User: The target is methylated-DNA-[protein]-cysteine S-methyltransferase DNA binding domain-containing protein, from Bacteria.
Target sequence: MKHVKDKYRGKTVYFHVLAELVRAAQYRGSTTYQDIAMIIGLPASGSHMGRETGQILGEISEDEVAADRPMLSSVAVGINGKPGSGFFSLARDLGLLQAGEDEVGFWQRQREGAYQAWKRPLPTTTKTAELIDKE
Starting nanobody, the first baseline: EVQLVESGGGTVQPGGSLRLSCEVSGTISYHSIMGWDRQAPGKQRELVATITGDGYIKYADSVKGRFAISRDKDKNTVYLEMNNLKPEDTAVYYCDVSKIIGRDFKRRTSWGQGTQVTVSS
Every structure and every change in binding discussed here is a computed prediction, with no laboratory measurement behind it. Residues are numbered sequentially along each chain, not by an antibody scheme. What happens with Tyr56Ser + Phe105Leu + Arg107Asn, one substitution in CDR2 and two in CDR3?

Expert: This mutant is expected to reduce affinity sharply, so the baseline stays. In the baseline, binder Tyr56 packs on target Gln98, Glu101 and Arg109. Phe105 lies against target His3, Glu62, Val65, Ala66 and Leu94, and the Arg107 side chain hydrogen-bonds to the backbone of Gly95. The mutant has no reliable modelled pose, so its new contacts can't be read. One plausible reason is that all three replacements are smaller and offer less surface to the target.

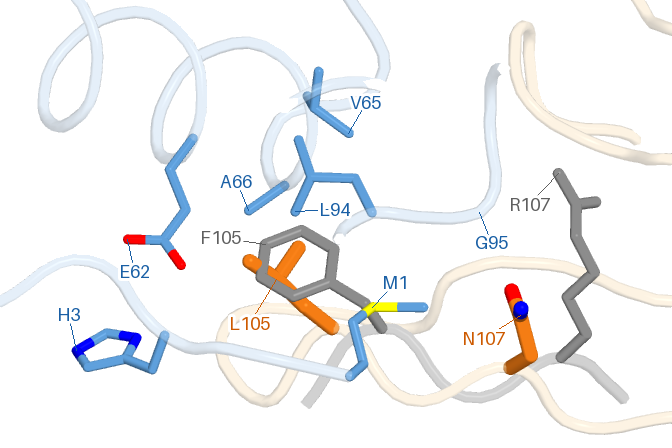
Phe105Leu and Arg107Asn near target residues Glu62, Val65, Leu94 and Gly95, with old side chains gray, new ones orange and the target's residues blue. These views use one predicted model apiece and draw its polar contacts as dashes; the text counts only contacts that most of the models share.

User: Next, Phe105Tyr + Arg108Glu. Tyrosine keeps the aromatic ring and adds a hydroxyl, while position 108 flips its charge. Does that work?

Expert: It is expected to reduce affinity. Tyr105 still packs on target Glu62, Val65, Ala66 and Leu94, and its side chain gains a hydrogen bond to the backbone of Glu62, but contact with His3 goes. Nearby, binder Arg103 stops packing on Asp63 and Ala66. Perhaps the added polar group suits this largely hydrophobic patch poorly. Residue 108 has no steady target contact before or after, though its charge change can't be ruled out as a contributor.

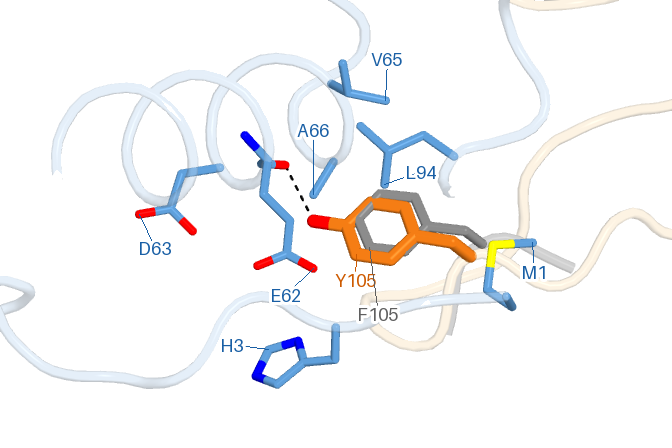
Phe105Tyr beside target residues Glu62, Asp63, Val65, Ala66 and Leu94.

User: And Tyr56Phe + Ile100Tyr + Arg107Lys? That removes a hydroxyl in CDR2, adds an aromatic ring in CDR3 and keeps a positive charge at 107.

Expert: Affinity is expected to fall with this mutant too. Phe56 keeps its packing on target Glu101 and Arg109 but loses Gln98. Tyr100 does better than Ile100, which only grazes the target: it packs on Gly95 and its side chain hydrogen-bonds to that residue's backbone. Lys107, however, no longer makes the bond Arg107 had there, and Arg103 again loses its packing on Asp63 and Ala66. The gain at 100 may simply not repay the losses elsewhere.

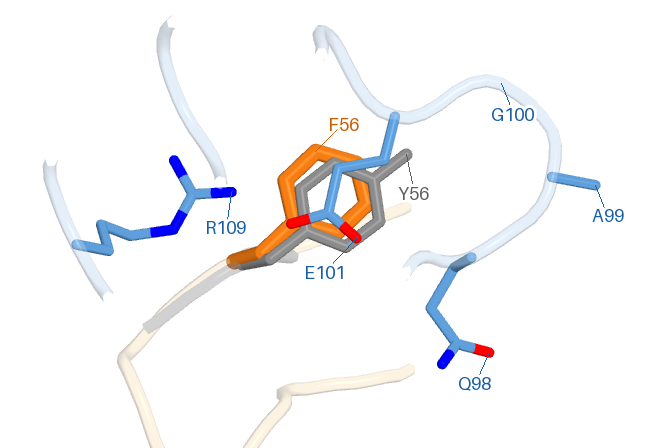
Tyr56Phe beside target residues Gln98, Glu101 and Arg109.

User: Consider Tyr56Gly + Phe105Ser, which strips two aromatic side chains down to almost nothing.

Expert: A large loss: the pair is expected to reduce affinity strongly. Gly56 makes only slight contact with target Arg109, and Ser105 keeps just Leu94 of the five residues Phe105 covered. Arg103 also loses its packing, while Ile100 gains some on Leu96. The likely cause is the missing aromatic surface, although the two positions can't be judged separately.

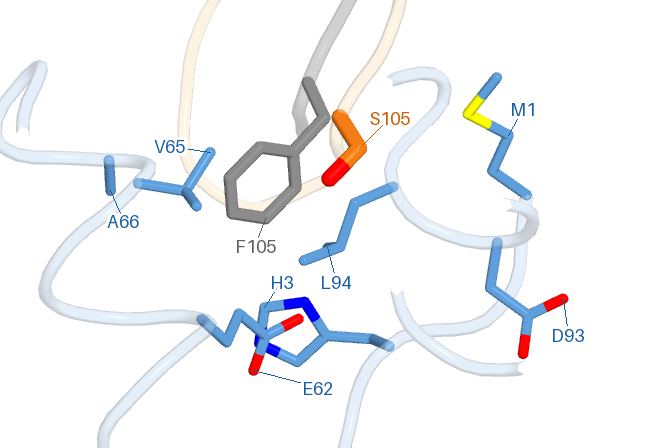
Phe105Ser beside target residues His3, Glu62, Val65, Ala66 and Leu94.

User: What about Ile33Tyr + Arg103Met + Phe105Val? This touches CDR1 and two places in CDR3.

Expert: The mutant is expected to reduce affinity, even though one position gains contacts. The Tyr33 side chain hydrogen-bonds to target Gln98 and to the backbones of Gly95 and Leu96, where Ile33 made only slight contact with Gln98. Against that, Met103 gives up the salt bridge from Arg103 to Asp63, and Val105 reaches only Ala66 and Leu94. Losing a charge pair and hydrophobic surface together could outweigh the new polar contacts.

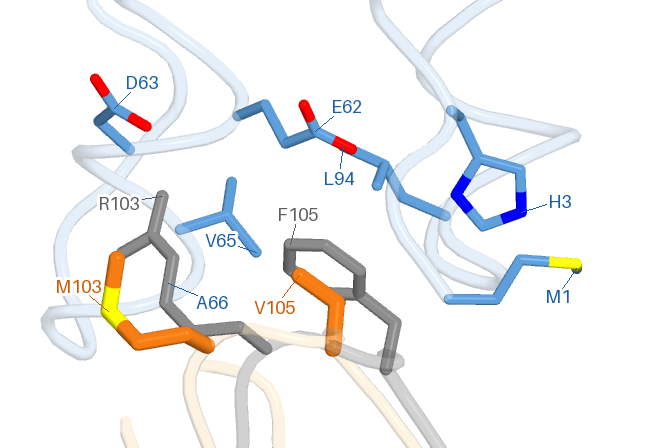
Arg103Met and Phe105Val near target residues Glu62, Asp63, Val65, Ala66 and Leu94.

User: Now Ser29Val + Tyr30Lys + Phe105Glu, which brings charge to two aromatic positions.

Expert: This one is expected to reduce affinity by a wide margin. In the baseline, Ser29 hydrogen-bonds to target Asp68. Tyr30 packs on Asp68, Pro70 and Gly113, bonds to Asp68 through its own backbone, and reaches the backbone of Arg109 with its side chain. No trustworthy arrangement emerges for the mutant. A likely problem is Glu105, whose negative charge would replace an aromatic ring on a patch containing Val65, Ala66 and Leu94, with acidic Glu62 alongside.

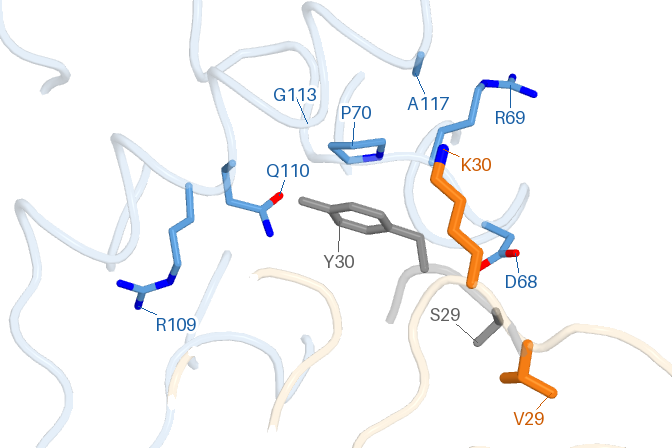
Ser29Val and Tyr30Lys, with the mutant laid onto the baseline's pose, near target residues Asp68, Pro70, Arg109 and Gly113.

User: How about Tyr30Arg + Tyr56Gln, with position 105 left alone?

Expert: Again, a severe drop in affinity is expected. The model can't place this mutant dependably, so only the old contacts are known: Tyr30 on Asp68, Pro70 and Gly113, and Tyr56 on Gln98, Glu101 and Arg109. Both replacements are polar and non-aromatic, so the loss of two rings at once may be what hurts. Which one matters more is unresolved.

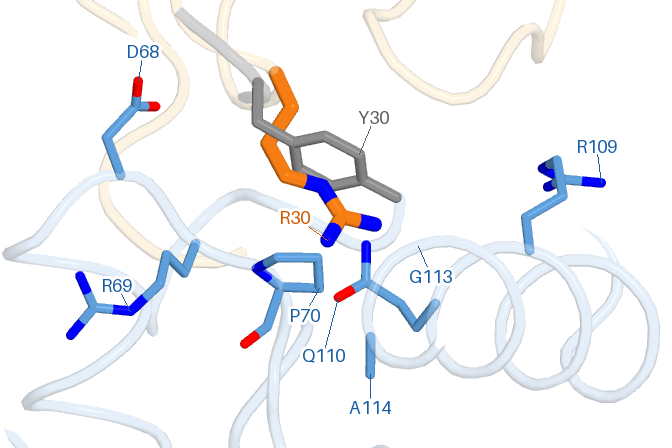
Tyr30Arg, with the mutant laid onto the baseline's pose, near target residues Asp68, Pro70, Arg109 and Gly113.

User: Asp54Arg + Ile100Val reverses a charge in CDR2 and trims a CDR3 side chain. What is the prediction?

Expert: Much weaker binding is predicted, and the baseline holds. Binder Asp54 packs on target Arg109 and forms a salt bridge with it. Arg54 would bring a second positive charge towards that arginine, which probably causes repulsion. The mutant's pose is too uncertain to confirm this. Ile100 touches Val65, Leu94 and Leu96 only lightly, so shortening it looks like the milder change, but the pair was not separated.

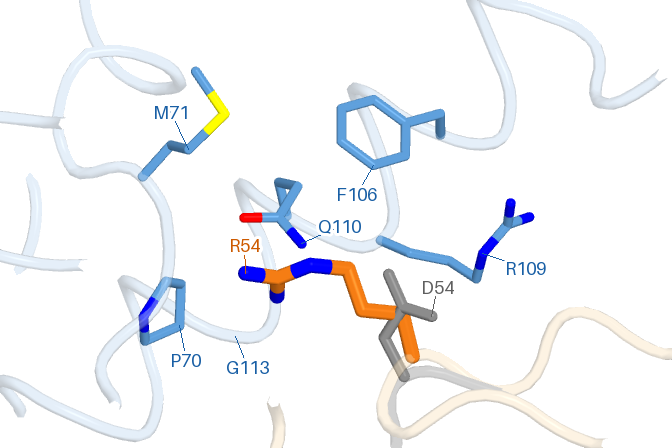
Asp54Arg, with the mutant laid onto the baseline's pose, near target residues Pro70, Phe106, Arg109 and Gln110.

User: Then Tyr30Arg + Ile33Leu + Ile100Tyr, with arginine at 30 in new company?

Expert: The mutant is expected to reduce affinity heavily, and it too lacks a dependable pose. Ile33 and Ile100 are both marginal contacts in the baseline, whereas Tyr30 is well engaged with the target. Arginine at 30 would put positive charge near target Arg109, a possible reason for the loss. Still, three substitutions changed together, so this remains a suspicion.

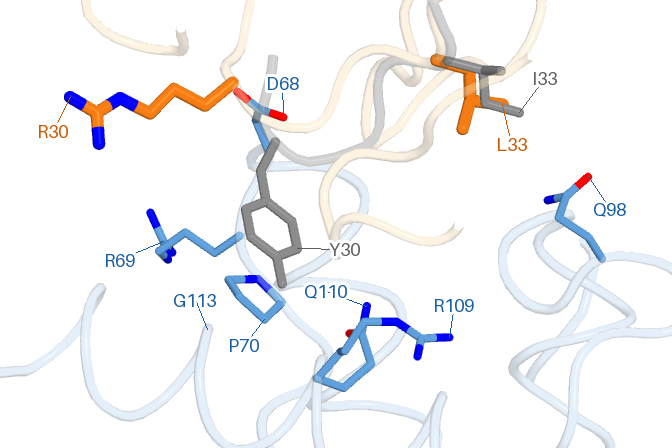
Tyr30Arg and Ile33Leu, with the mutant laid onto the baseline's pose, near target residues Asp68, Pro70, Gln98 and Arg109.

User: Try Gly55Asp + Tyr56Lys + Ile100Leu. Lysine at 56 could meet the target's Glu101.

Expert: It does meet Glu101 in the model, forming a salt bridge, yet the mutant is expected to reduce affinity. Lys56 packs on Glu101 and Arg109 but loses Gln98, and its charge sits close to the like charge of Arg109. That repulsion may offset the salt bridge. Asp55 finds no steady partner, and Leu100 grazes the same three residues as Ile100 did.

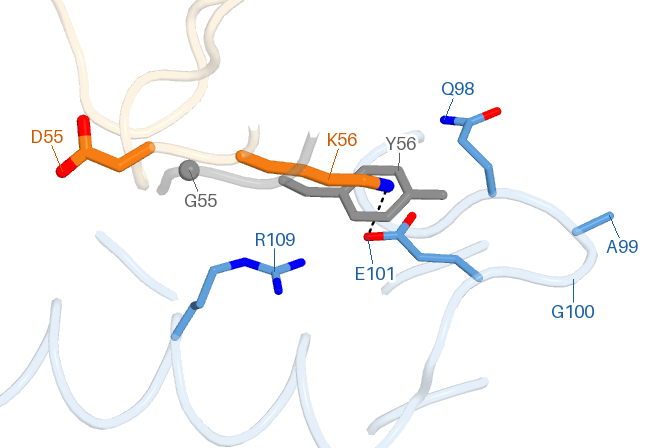
Gly55Asp and Tyr56Lys near target residues Gln98, Glu101 and Arg109.

User: His31Tyr + Thr52Arg puts a larger side chain in CDR1 and another in CDR2. Better or worse?

Expert: Better: the pair is expected to enhance affinity, and both substitutions enter the baseline. His31 packed on target Val65, Asp68, Arg69 and Leu96 and bonded to the backbone of Arg69. Tyr31 gives up Asp68, keeps the rest, and adds hydrogen bonds to Gln110 and the backbone of Met71. Thr52 made only slight contact with Gln98. Arg52 forms a salt bridge with Glu101 and bonds to the backbone of Leu96, despite lying near Arg109. The added polar and charged contacts probably help, but the two shares can't be divided.

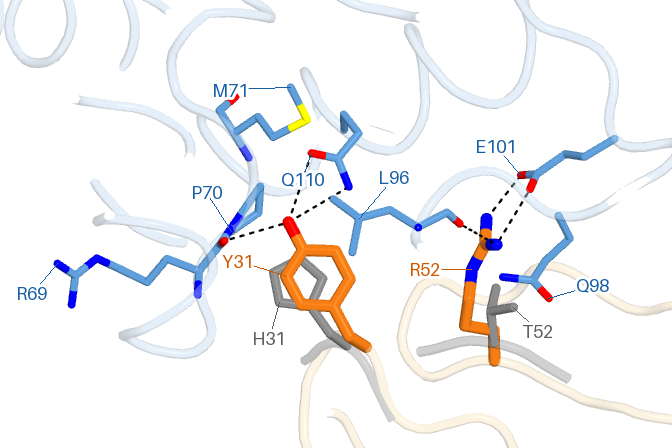
His31Tyr and Thr52Arg near target residues Arg69, Met71, Leu96, Glu101 and Gln110.

User: On that new baseline, what does Tyr56Phe + Ile100Trp + Phe105Ile do?

Expert: It is expected to reduce affinity, and the binder's modelled pose shifts. Trp100 packs on target Leu96 and Phe106, and its side chain bonds to the backbone of Leu96. Ile105, though, has no steady contact where Phe105 covered five residues. Phe56 keeps the packing on Glu101 and Arg109. Arg52 loses its bond to Leu96, and Tyr31 its bond to Met71. Bulky Trp100 may be displacing its neighbors, at the expense of contacts elsewhere.

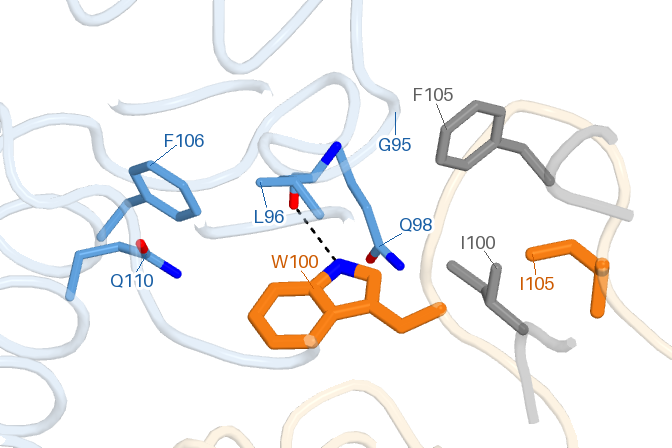
Ile100Trp and Phe105Ile, with the old binder laid onto the new pose, near target residues Gly95, Leu96, Phe106 and Gln110.

User: And Tyr30Phe + Ile100Leu + Asp104Thr? Position 30 keeps its ring but loses the hydroxyl.

Expert: This mutant is expected to enhance affinity, so all three substitutions join the baseline. Phe30 gives up the hydrogen bonds to Asp68 and the Arg109 backbone, but packs on target Pro70, Gln110 and Gly113. Tyr31 now also packs on Pro70. Leu100 and Thr104 touch the target only lightly, and Arg107 loses its bond to Gly95. A purely hydrophobic ring may suit the surface around Pro70, though position 30 can't be given sole credit.

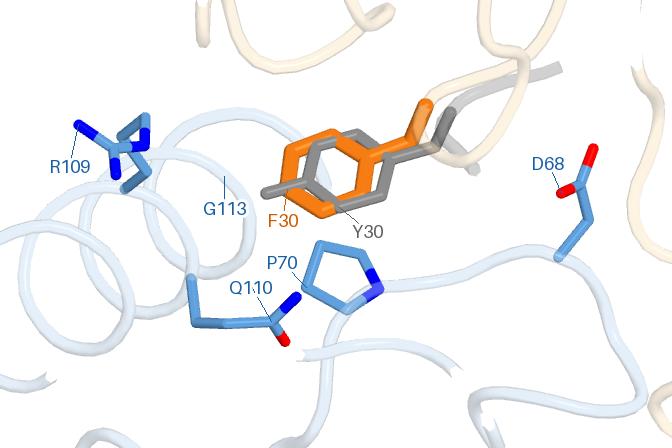
Tyr30Phe near target residues Asp68, Pro70, Arg109, Gln110 and Gly113.

User: With five substitutions now in the baseline, how does Ile33Tyr + Tyr56Asp fare?

Expert: Badly: affinity is expected to drop a great deal. Tyr33 gains a hydrogen bond to target Gln98, and Asp56 forms a salt bridge with Arg109. But Asp56 no longer packs on Glu101, and its negative charge now sits near that acidic residue. Repulsion there, with the aromatic ring gone, is a reasonable explanation, though Tyr33 may also contribute.

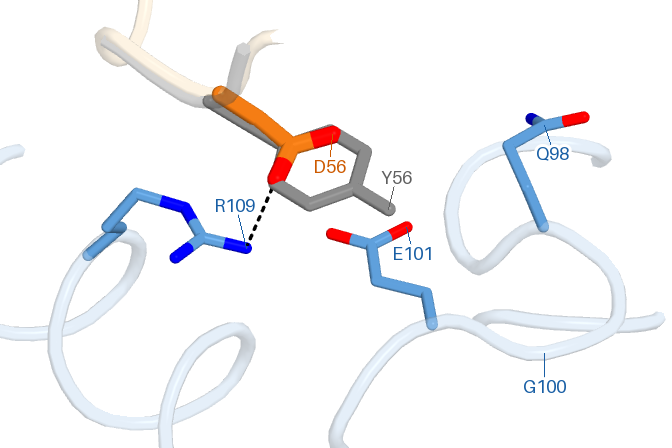
Tyr56Asp near target residues Gln98, Glu101 and Arg109.

User: What of Ser29Leu + Leu100Phe + Arg107Ile, three moves towards hydrophobic side chains?

Expert: The prediction is a large reduction in affinity. Leu29 packs on target Asp68 but can't replace the hydrogen bond Ser29 made to it. Phe100 gains packing on Leu96, and Ile107 loses the slight contact with Gly95. Phe30 and Tyr31 even gain backbone hydrogen bonds to Asp68. A hydrophobic side chain against a charged aspartate is probably unfavorable, but the contacts don't fully account for so large a drop.

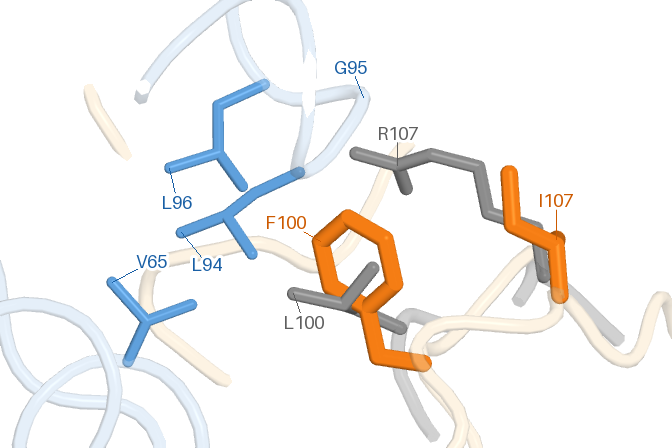
Leu100Phe and Arg107Ile near target residues Val65, Leu94, Gly95 and Leu96.

User: Tyr31His + Arg52Thr restores the original residues at both positions. Does that matter now?

Expert: Yes, reverting them is expected to reduce affinity. His31 regains packing on target Asp68 but loses Pro70 and the hydrogen bonds to Gln110 and the Met71 backbone. Thr52 has no steady contact, so the salt bridge to Glu101 and the bond to Leu96 disappear. Arg107 recovers its bond to the Gly95 backbone, which evidently doesn't compensate. The result supports Tyr31 and Arg52 as a pair, probably through their polar contacts.

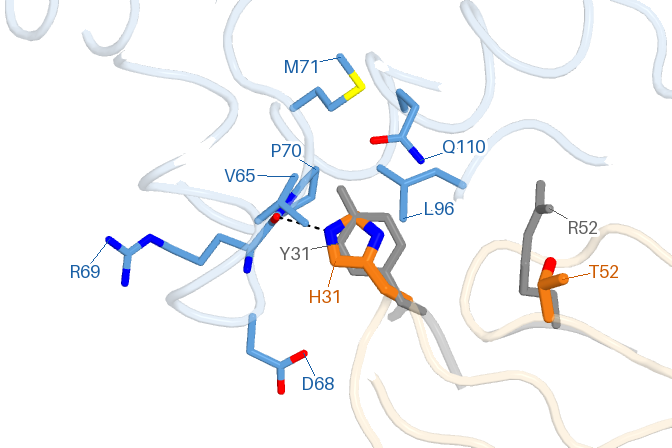
Tyr31His and Arg52Thr near target residues Asp68, Arg69, Met71, Leu96 and Gln110.

User: Next is Tyr56Pro + Arg107Lys. Lysine keeps the charge at 107, while proline is a drastic change in CDR2.

Expert: Together they are expected to reduce affinity greatly. Pro56 packs only on target Arg109, losing Glu101, and Lys107 has no steady contact. Arg52 also loses its bond to the backbone of Leu96. Proline lacks the aromatic ring and restricts the backbone, which may disturb this part of CDR2.

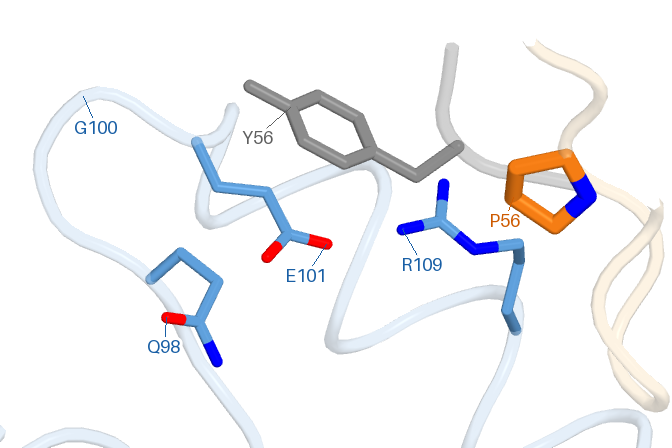
Tyr56Pro near target residues Gln98, Gly100, Glu101 and Arg109.

User: Lastly for CDR1 and CDR2 together, Phe30Tyr + Ile33Thr + Gly55Glu?

Expert: Affinity is expected to decline steeply, so the baseline stands. Tyr30 regains its backbone hydrogen bond to target Asp68 and packs on Pro70 and Gly113, but drops Gln110. Neither Thr33 nor Glu55 holds a steady contact. The shorter, more polar Thr33 may weaken the fit, yet the contacts alone don't explain the size of the loss.

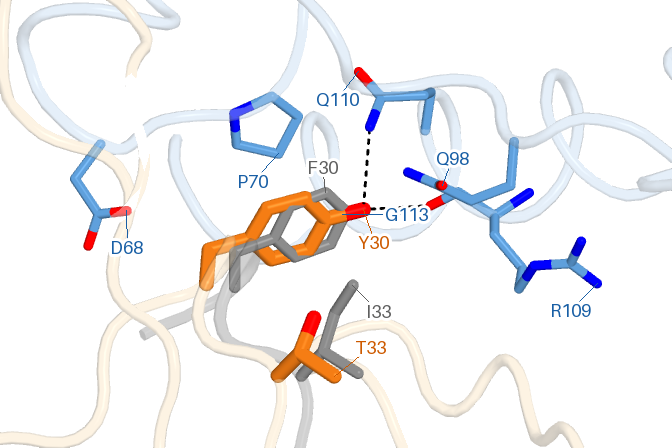
Phe30Tyr and Ile33Thr near target residues Asp68, Pro70, Gln98, Arg109 and Gln110.

User: Which design comes out best overall?

Expert: The best is the baseline carrying Tyr30Phe + His31Tyr + Thr52Arg + Ile100Leu + Asp104Thr. It is predicted to bind far more strongly than the starting nanobody.
Final sequence: EVQLVESGGGTVQPGGSLRLSCEVSGTISFYSIMGWDRQAPGKQRELVATIRGDGYIKYADSVKGRFAISRDKDKNTVYLEMNNLKPEDTAVYYCDVSKLIGRTFKRRTSWGQGTQVTVSS

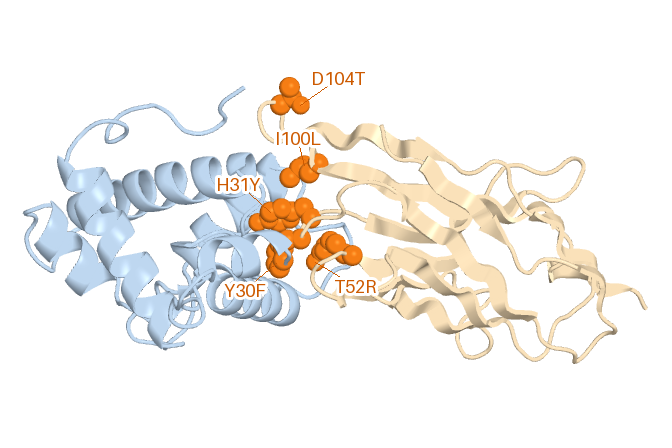
The whole final complex, with the target pale blue, the binder pale orange and the side chains that differ from the start shown as orange spheres.

User: So what does this target want from a binder?

Expert: The predictions favor an aromatic, hydrophobic side chain at 105, against target Val65, Ala66 and Leu94. Every mutant replacing Phe105 fared worse, whether with smaller, polar or acidic residues or with tyrosine, though always alongside other substitutions. Position 56 tells a similar story: keep Tyr56 by Glu101 and Arg109, since no replacement came out ahead, even those that formed a salt bridge.

In CDR1, phenylalanine at 30 suits the surface around Pro70, while lysine and arginine appeared only in mutants with large losses. Tyrosine at 31 offers both a ring and hydrogen bonding. In CDR2, a positive charge at 52 can pair with Glu101, and a negative one at 54 with Arg109. The support for Tyr31 and Arg52 is for the pair, and the warning against Arg54 comes from one double mutant.

Ser29 is worth keeping for its bond to Asp68, as both hydrophobic replacements sat in much weaker mutants. At 100, a modest leucine is acceptable, whereas larger aromatics gained contacts without any predicted overall benefit. The broader lesson is to avoid trading well-packed aromatic surface for an isolated new contact, and to check which charges lie nearby before adding another.